Reading an antibody interface on an OGFr domain protein

The starting design is an antibody Fv that sits against a loop and several helices of an opioid growth factor receptor (OGFr) conserved domain-containing protein. All structures and binding outcomes here come from computation rather than measurement.

Target: MSKLLEFYRGEGEDVEGRTLADLWALSDDEMEFHHDFIQWMFPLEEPSLFNFRAPVLSEEDIQAFHDEPALRDNLQRSFDRFLSFLGLTREGVRVAPAADFESKREIFRAPDHNWLRITRVLTSLRLLGLEEQSRAFHAGLTRLMEDGLARITSETRQYWQDAVFPPTAE

Starting design: VH: QVQLVQSGAEVKKPGSSVKVSCKASGGTKEINAISWVRQAPGQGLEWMGGILIFDGTTNYAQKFQGRVTITADESSAYMELSSLRSEDTAVYYCATFTLSYLPDVLAYWGQGTLVTVSS VL: DIQMTQSPSTLSASVGDRVTITCRASQNIKKFVAWYQQKPGKAPNLLIYKSSTLQTGVPSRFSGSGSGTEFTLTISSLQPDDLATYYCQQYSMPFTFGQGTKVEVK

Predicted structure:
């Protein structure tokens, strides 16, 4: 039994002894100043140089997310929590500014460590059976830029594009 | 695009320490992490360690554990190597990770700093 | 530790030749290999990561392949500008480089 799948089913803990529900309950300040939660909330296939205890997706883990709606429902909840941290919200599929967006706009004005987290979330959603949500998040970010609400470098825009639409078919 | 500019060449005696700096254009807030890699004359590349800028988390190669210290501030990262030996004569590079592909590949490199250890 | 063994150590080829450099990992590292080019007197440059993904600005004559324990860097048509030493690097822990392959142009 994968430790990651147990965690994402709500039946296990991360390496810090936290459940998935504990991660959803983190405050915005806790999410801003701690980085290790994001790797459990939005796992990837790639290892981490600075957190060797981070979970790494196997092909079996990915398949389980595709096979089990409950895992995808939990990933959706994780996504909704991350959106709220960014000052964004979801109405159906569409991603848009939340009521508190202006208080969090600095994330989108200049290079910010949360831009890397956005790349991770876009990638994880695509890998784990929420491709439509990944595309909708990317579309929402694009609209922020078109509306003058975000100033994202061309390099980061390309990385976000590639996370959703990888250069080679998967 | 990030540019990394390193401090100048140094000549050191055995048993001393050296601290090499690596200045990031636009400051360190524009990069995810910095690694240090060295290359002895005529030899290959050897990873020494790195630092995650956001929270200062370090990871050191076992060979250098106890002798290397990597730190960063708002403008630069630093690598200090203590108890120098002649075998530590090398060019020392800083390099930053690719932003969107996580901090595990070395996309941008400094120009290198020659450290010569001789009596 | 994961060891990376490159072959050949030195390679001599003519302009226009297809050049292949192999890197072998001591254990399964999936696709977590990067390739670097280092020209004399210069810092290394990233060519390829994730085994086969070309870094922006790298000429299309460079390609990478492989998964598991065996990886290949290919230069489809060698150019004079490709005189360099090439390194593979695994990025599973610990973080290690191959010993390098020096490519000389005849």
């Amino acid at each position: 039994m994968s430790k990651l799948l147990e965690f994402y089913r709500g039946e296990g803990e991360d390496v810090e002894g936290r459940t998935l529900a504990d991660l959803w309950a983190l405050s915005d300040d806790e999410m801003e100043f701690h980085h290790d939660f994001i790797q459990w909330m939005f796992p990837l296939e790639e290892p981490s140089l600075f957190n060797f205890r981070a979970p790494v997706l196997s092909e079996e883990d990915i398949q389980a997310f595709h096979d089990e709606p409950a895992l995808r429902d939990n990933l959706q909840r994780s996504f909704d929590r991350f959106l709220s941290f960014l000052g964004l919200t979801r109405e159906g599929v569409r991603v848009a500014p939340a009521a508190d967006f202006e208080s969090k706009r600095e994330i989108f004005r200049a290079p910010d460590h949360n831009w890397l987290r956005i790349t991770r979330v876009l990638t994880s959603l695509r890998l784990l059976g929420l491709e439509e949500q990944s595309r909708a998040f990317h579309a929402g970010l694009t609209r922020l830029m078109e509306d003058g609400l975000a100033r994202i470098t061309s390099e980061t825009r390309q990385y976000w594009q590639d996370a959703v639409f990888p250069p080679t078919a998967e | 695009q990030v540019q990394l500019v390193q401090s100048g060449a140094e000549v050191k005696k055995p048993g001393s320490s050296v601290k090499v700096s690596c200045k990031a254009s636009g400051g360190t807030k524009e990069i995810n992490a910095i690694s240090w890699v060295r290359q002895a004359p005529g030899q290959g590349l050897e990873w020494m360690g790195g630092i995650l800028i956001f929270d200062g988390t370090t990871n050191y190669a076992q060979k250098f554990q106890g002798r290397v210290t990597i730190t960063a501030d708002e403008s630069s990262a630093y690598m200090e190597l203590s108890s120098l030996r002649s075998e530590d004569t090398a060019v020392y590079y800083c390099a930053t990770f690719t932003l969107s592909y996580l901090p595990d590949v070395l996309a941008y490199w400094g120009q290198g700093t020659l450290v010569t250890v001789s009596s | 530790d994961i060891q990376m063994t490159q072959s050949p150590s030195t390679l001599s080829a003519s302009v226009g030749d297809r050049v292949t450099i192999t890197c072998r990992a001591s254990q399964n590292i999936k696709k977590f290999v990067a390739w670097y080019q280092q020209k004399p007197g210069k810092a290394p440059n990233l060519l390829i990561y994730k085994s086969s993904t070309l870094q922006t600005g790298v000429p299309s004559r460079f390609s990478g392949s492989g998964s598991g324990t065996e990886f290949t860097l290919t230069i489809s048509s060698l150019q004079p500008d490709d005189l360099a030493t090439y390194y593979c690097q695994q990025y599973s822990m610990p973080f290690t480089f191959g010993q390098g392959t020096k490519v000389e142009v005849k």

Binder residues are marked HC (heavy chain) or LC (light chain) and numbered sequentially along each chain. Unmarked residues belong to the target.

Both chains meet the target loop from L44 to F50. HC W47, HC F97 and LC F95 surround L49, while LC F32 and LC K50 meet E46. HC CDR-H2 lies against F50 and H35, and HC CDR-H3 reaches L44 and the helix carrying E155 and Y159. Each round alters the working design, meaning the best one so far.

Round 1. Changing F to I at HC position 54 and L to R at HC position 99 likely disfavors complex formation. The smaller HC I54 keeps H35 and H113 but loses F33. HC R99 gives up a marginal touch on L116 to lie against Y159, with a backbone hydrogen bond. Meanwhile HC Y101 leaves Y159 and HC Y108 loses its hydrogen bond to E155, which new contacts elsewhere apparently fail to offset.

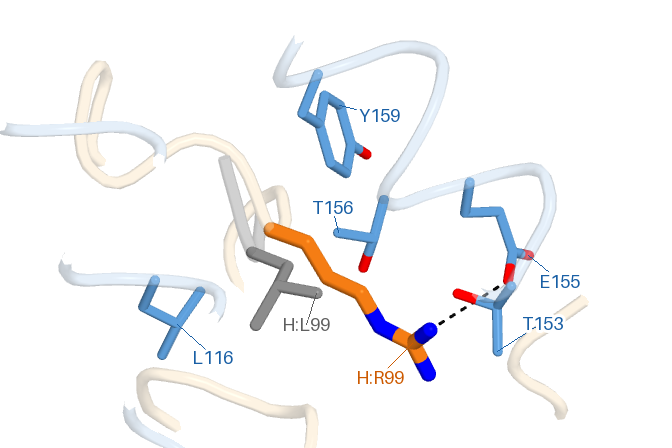
L to R at HC 99 near L116, E155 and Y159, with the old side chain gray, the new one orange and target residues blue. Here and below, any dashes link polar atoms that lie close in one sampled model; the text follows the consensus of the predictions, so the two can differ.

Round 2. The binder bearing T to S at HC position 58 and L to R at HC position 102 is predicted to stick far worse than the working design. Beforehand, HC T58 only grazes F50, and HC L102 rests on L44. The variant cannot be placed reliably, so its contacts are unknown. A charged side chain may suit that hydrophobic contact poorly.

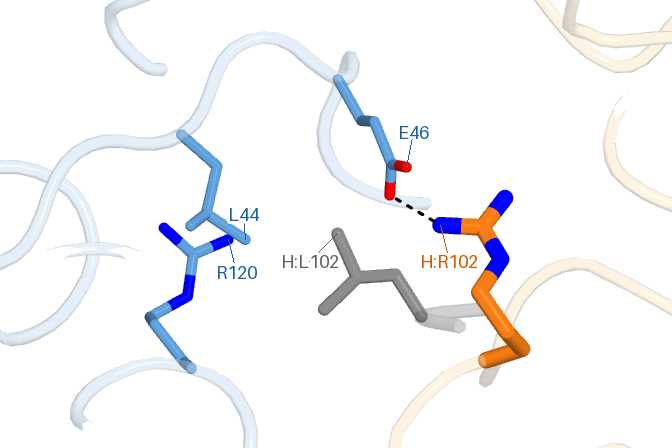
L to R at HC 102, with target L44, E46 and R120.

Round 3. With F to V at LC position 32 and K to R at LC position 50, the binder is expected to underperform the working design by a wide margin. LC R50 forms salt bridges to E45 and E46, where lysine reaches only E46. However, LC V32 has no stable contact, whereas the ring covers E45, E46 and P47. The HC Y101 contact with Y159 and the HC Y108 bond to E155 also go. Extra charge pairing seems a poor trade for these losses.

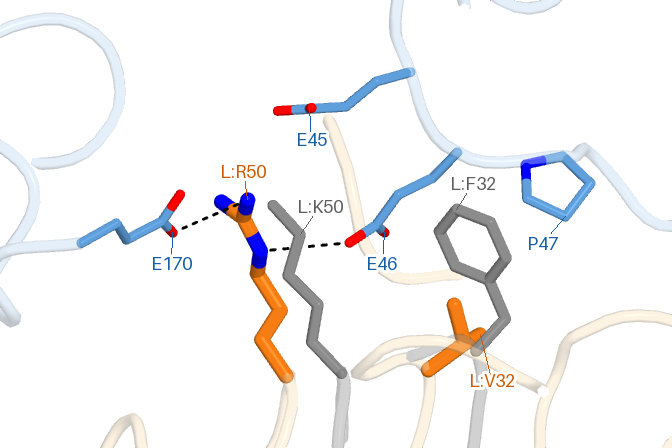
F to V at LC 32 and K to R at LC 50, with target E45, E46 and P47.

Round 4. The binder bearing Y to H at HC position 101 and P to E at HC position 103 is predicted to engage the target more tightly than the working design. HC H101 keeps an aromatic ring on Y159. HC E103 replaces a proline without lasting contacts and sits near E46, where like charges should repel. These contacts do not explain the gain, though removing proline may let the loop settle differently.

Both changes are carried forward. In this new working design, HC L99 lies on P111 and D112, HC S100 hydrogen bonds to T119 and T156, and HC L102 nestles among L44, L116, T119, R120 and T123.

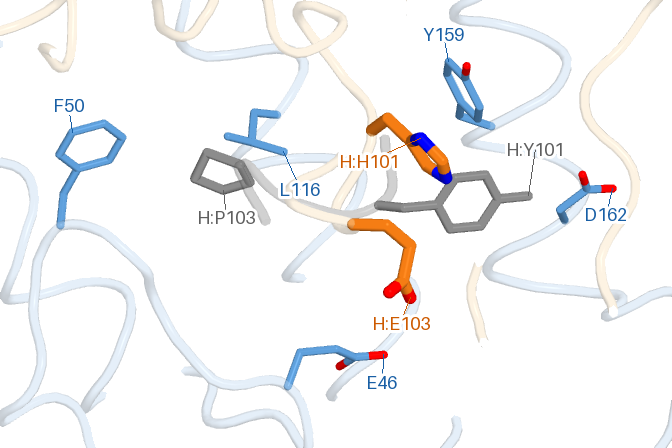
Y to H at HC 101 and P to E at HC 103, with target E46 and Y159.

Round 5. Changing N to I at HC position 32 and F to R at LC position 32 likely disfavors complex formation strongly. HC I32 turns a glancing contact with L116 into packing on L116 and H113. LC R32 makes a salt bridge to E46, but the ring's contact with P47 and the LC K50 bridge both disappear, and HC L102 leaves T123. Arginine may merely displace an existing partner of E46.

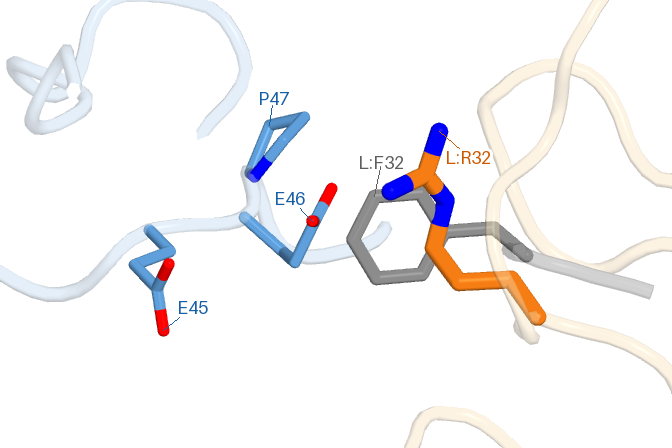
F to R at LC 32, with target E45, E46 and P47.

Round 6. The binder bearing F to I at LC position 32 and K to L at LC position 50 is modelled as sticking worse than the working design. LC I32 reaches E46 but misses P47, and LC L50 loses the salt bridge without finding another partner. Every replacement tried for LC F32 loses P47, suggesting that a flat ring suits the proline.

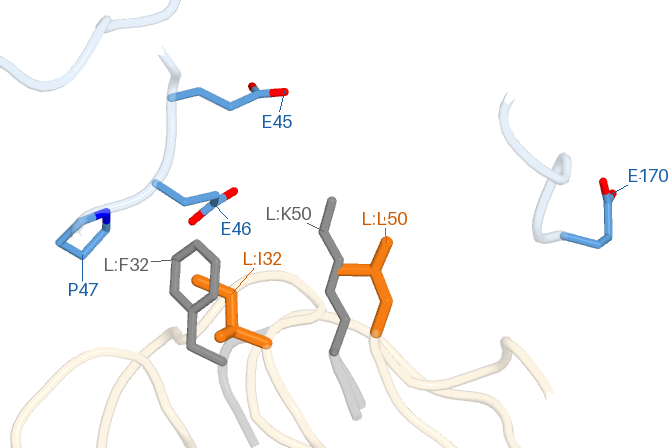
F to I at LC 32 and K to L at LC 50, with target E45, E46 and P47.

Round 7. With N to I at HC position 32 and D to N at HC position 104, the binder is predicted to fall far short of the working design. HC I32 again settles on L116. HC D104 hydrogen bonds to the backbone of L49, while HC N104 bonds to the backbone of P47 and leans on L49. The original bond may anchor the loop better, but HC I32 also appears in round 5, so either change could be responsible.

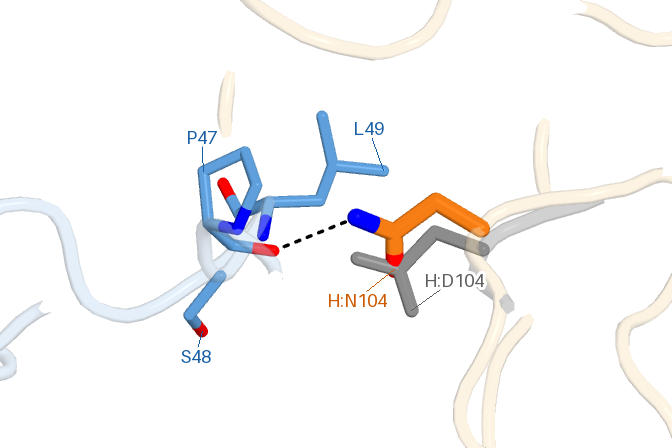
D to N at HC 104, with target P47, S48 and L49.

Round 8. The binder bearing L to Y at HC position 99 and L to T at HC position 102 is expected to engage far less tightly than the working design. HC Y99 gives up P111 and only skims D112 and L116. HC T102 loses the whole pocket between L44 and T123 and just brushes E46, while HC D55 loses its hydrogen bond to H35. Threonine is probably too short and polar to fill leucine's place.

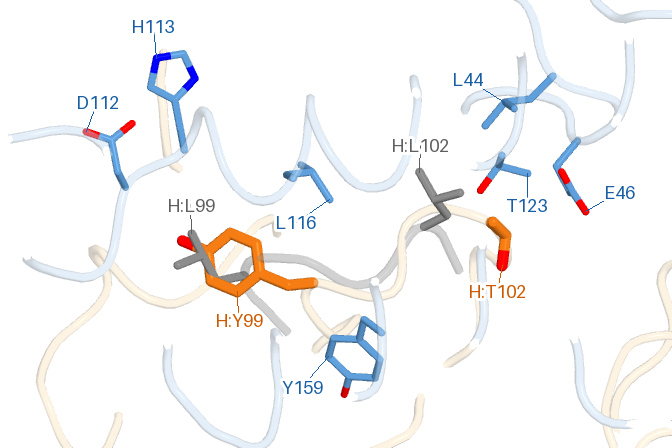
L to Y at HC 99 and L to T at HC 102, with target L44, D112, L116 and T123.

Round 9. Changing S to Y at HC position 100 and K to R at LC position 50 likely weakens complex formation greatly. HC Y100 keeps W115 and T156 and adds P111 and Y159, but forfeits the hydrogen bonds to T119 and T156. Its bulk may displace its neighbors, since HC L99 leaves P111 and HC L102 leaves T123. LC R50 this time makes no lasting contact, so the E46 bridge is also lost.

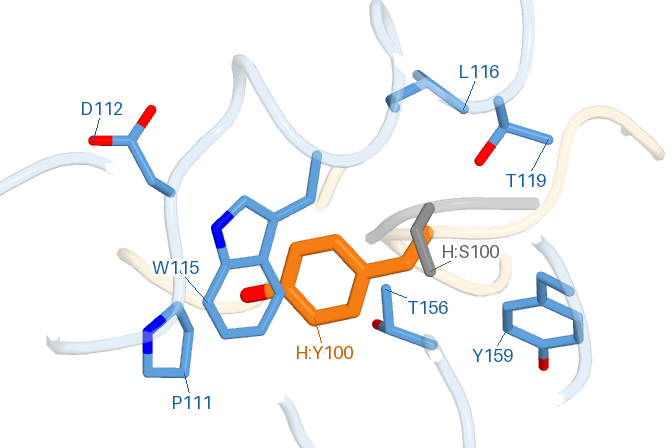
S to Y at HC 100, with target W115, T119, T156 and Y159.

Round 10. The binder bearing L to Y at HC position 99 and S to Q at HC position 100 is predicted to stick much worse than the working design. HC Y99 moves from P111 and D112 to H113. HC Q100 lies against T156 and Y159, losing W115 and both hydrogen bonds, and HC L102 again leaves T123. Polarity alone seems insufficient where serine's short reach fits.

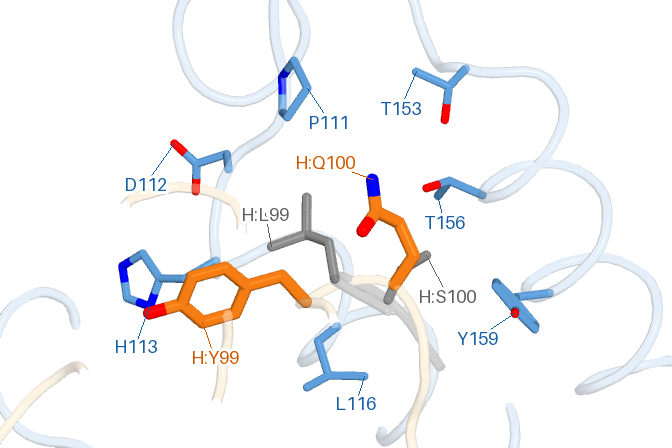
L to Y at HC 99 and S to Q at HC 100, with target P111, H113, T156 and Y159.

Round 11. With K to F at HC position 29 and N to I at HC position 59, the binder roughly matches the working design in the prediction. HC F29 firms up a faint contact with P111. HC I59 trades a hydrogen bond to the L49 backbone for packing on L49, keeping F50 and F52. Gains and losses may cancel, and neither change is kept.

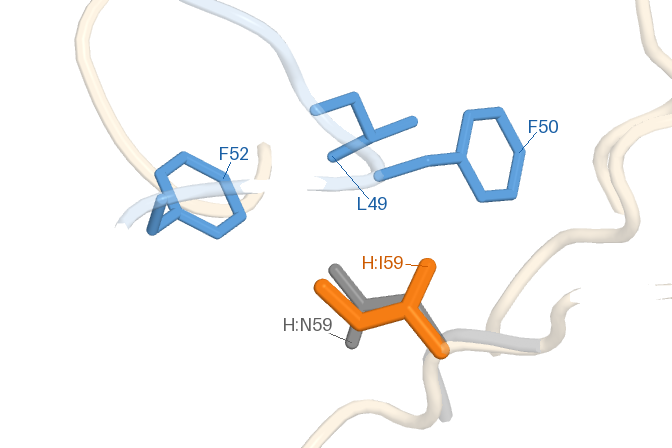
N to I at HC 59, with target L49, F50 and F52.

Round 12. The binder bearing S to P at HC position 100 and P to G at LC position 94 is computed to engage less tightly than the working design. HC P100 keeps the backbone hydrogen bond to T119 and touches Y159, but loses W115 and the hydrogen bond to T156. LC G94, lacking a side chain, only grazes F52 where proline rests on it, and HC F97 leaves L49. Either change could account for the decline.

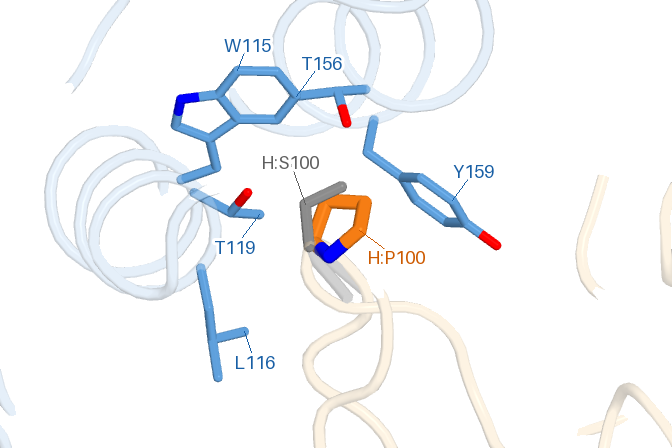
S to P at HC 100, with target W115, T119, T156 and Y159.

Round 13. Changing I to F at HC position 31 and N to K at HC position 32 likely favors complex formation. Neither residue at HC 31 holds a contact. HC K32 lies along L116, which asparagine hardly reaches, while HC L102 lets go of L116. Since HC I32 also covers L116 in designs that fare much worse, that contact alone does not explain the gain. Both changes enter the working design.

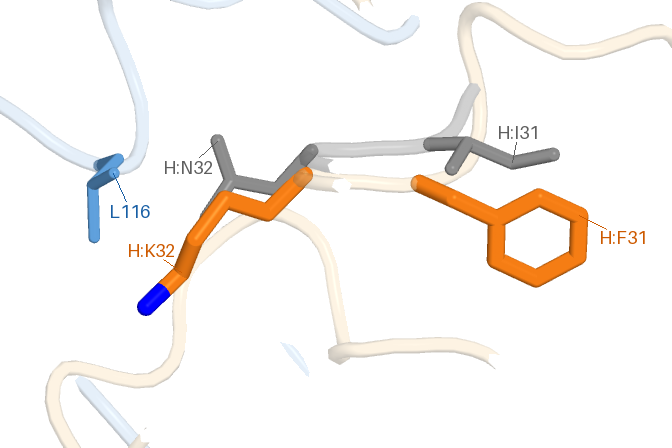
I to F at HC 31 and N to K at HC 32, with target L116.

Round 14. The binder bearing S to P at HC position 100 and M to I at LC position 93 is predicted to stick worse than the working design. HC P100 again retains the T119 bond while losing W115 and the T156 bond. LC I93 loses the F52 contact that the longer methionine makes. A similar decline with a different accompanying change suggests that serine's hydroxyl matters.

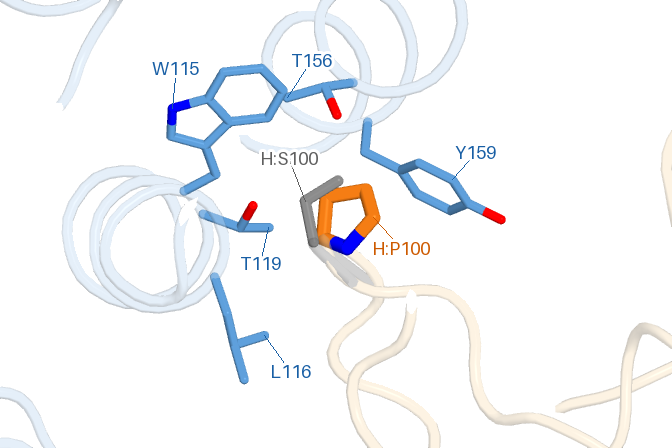
S to P at HC 100, with target W115, T119, T156 and Y159.

The best design overall comes from round 13 and carries HC F31, HC K32, HC H101 and HC E103. It is predicted to bind far better than the start, with a confidently modelled interface.

Final design: VH: QVQLVQSGAEVKKPGSSVKVSCKASGGTKEFKAISWVRQAPGQGLEWMGGILIFDGTTNYAQKFQGRVTITADESSAYMELSSLRSEDTAVYYCATFTLSHLEDVLAYWGQGTLVTVSS VL: DIQMTQSPSTLSASVGDRVTITCRASQNIKKFVAWYQQKPGKAPNLLIYKSSTLQTGVPSRFSGSGSGTEFTLTISSLQPDDLATYYCQQYSMPFTFGQGTKVEVK

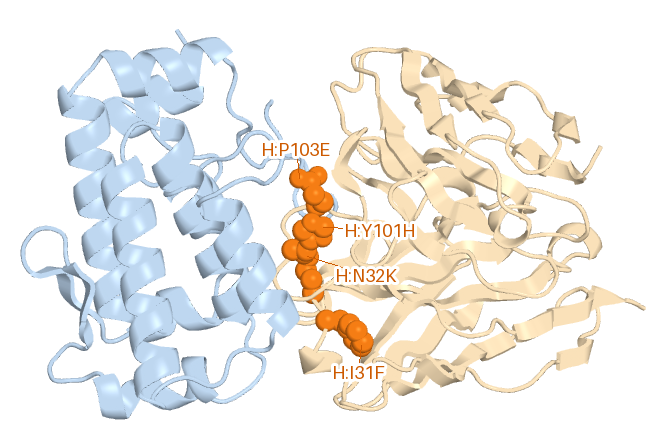
The whole final complex, with the target pale blue, the binder pale orange and side chains that differ from the start as orange spheres.

The predictions favor a closely fitted HC CDR-H3: leucine at HC 99 against P111, D112 and W115, a small hydrogen-bonding serine at HC 100 by T119 and T156, histidine at HC 101 on Y159, and leucine at HC 102 between L44 and T123. On the target loop, they favor hydrophobic cover for L49, F50 and F52, aspartate at HC 104 bonding to the L49 backbone, a ring at LC 32 over P47, and lysine at LC 50 paired with E46. HC F31, HC K32 and HC E103 belong to favored pairs, though their roles are unclear.

Because every change comes paired, these preferences remain inferences. The predictions argue against larger residues at HC 99 and HC 100, charged or short polar residues at HC 102, isoleucine at HC 32, and giving up the LC F32 ring for the sake of another salt bridge.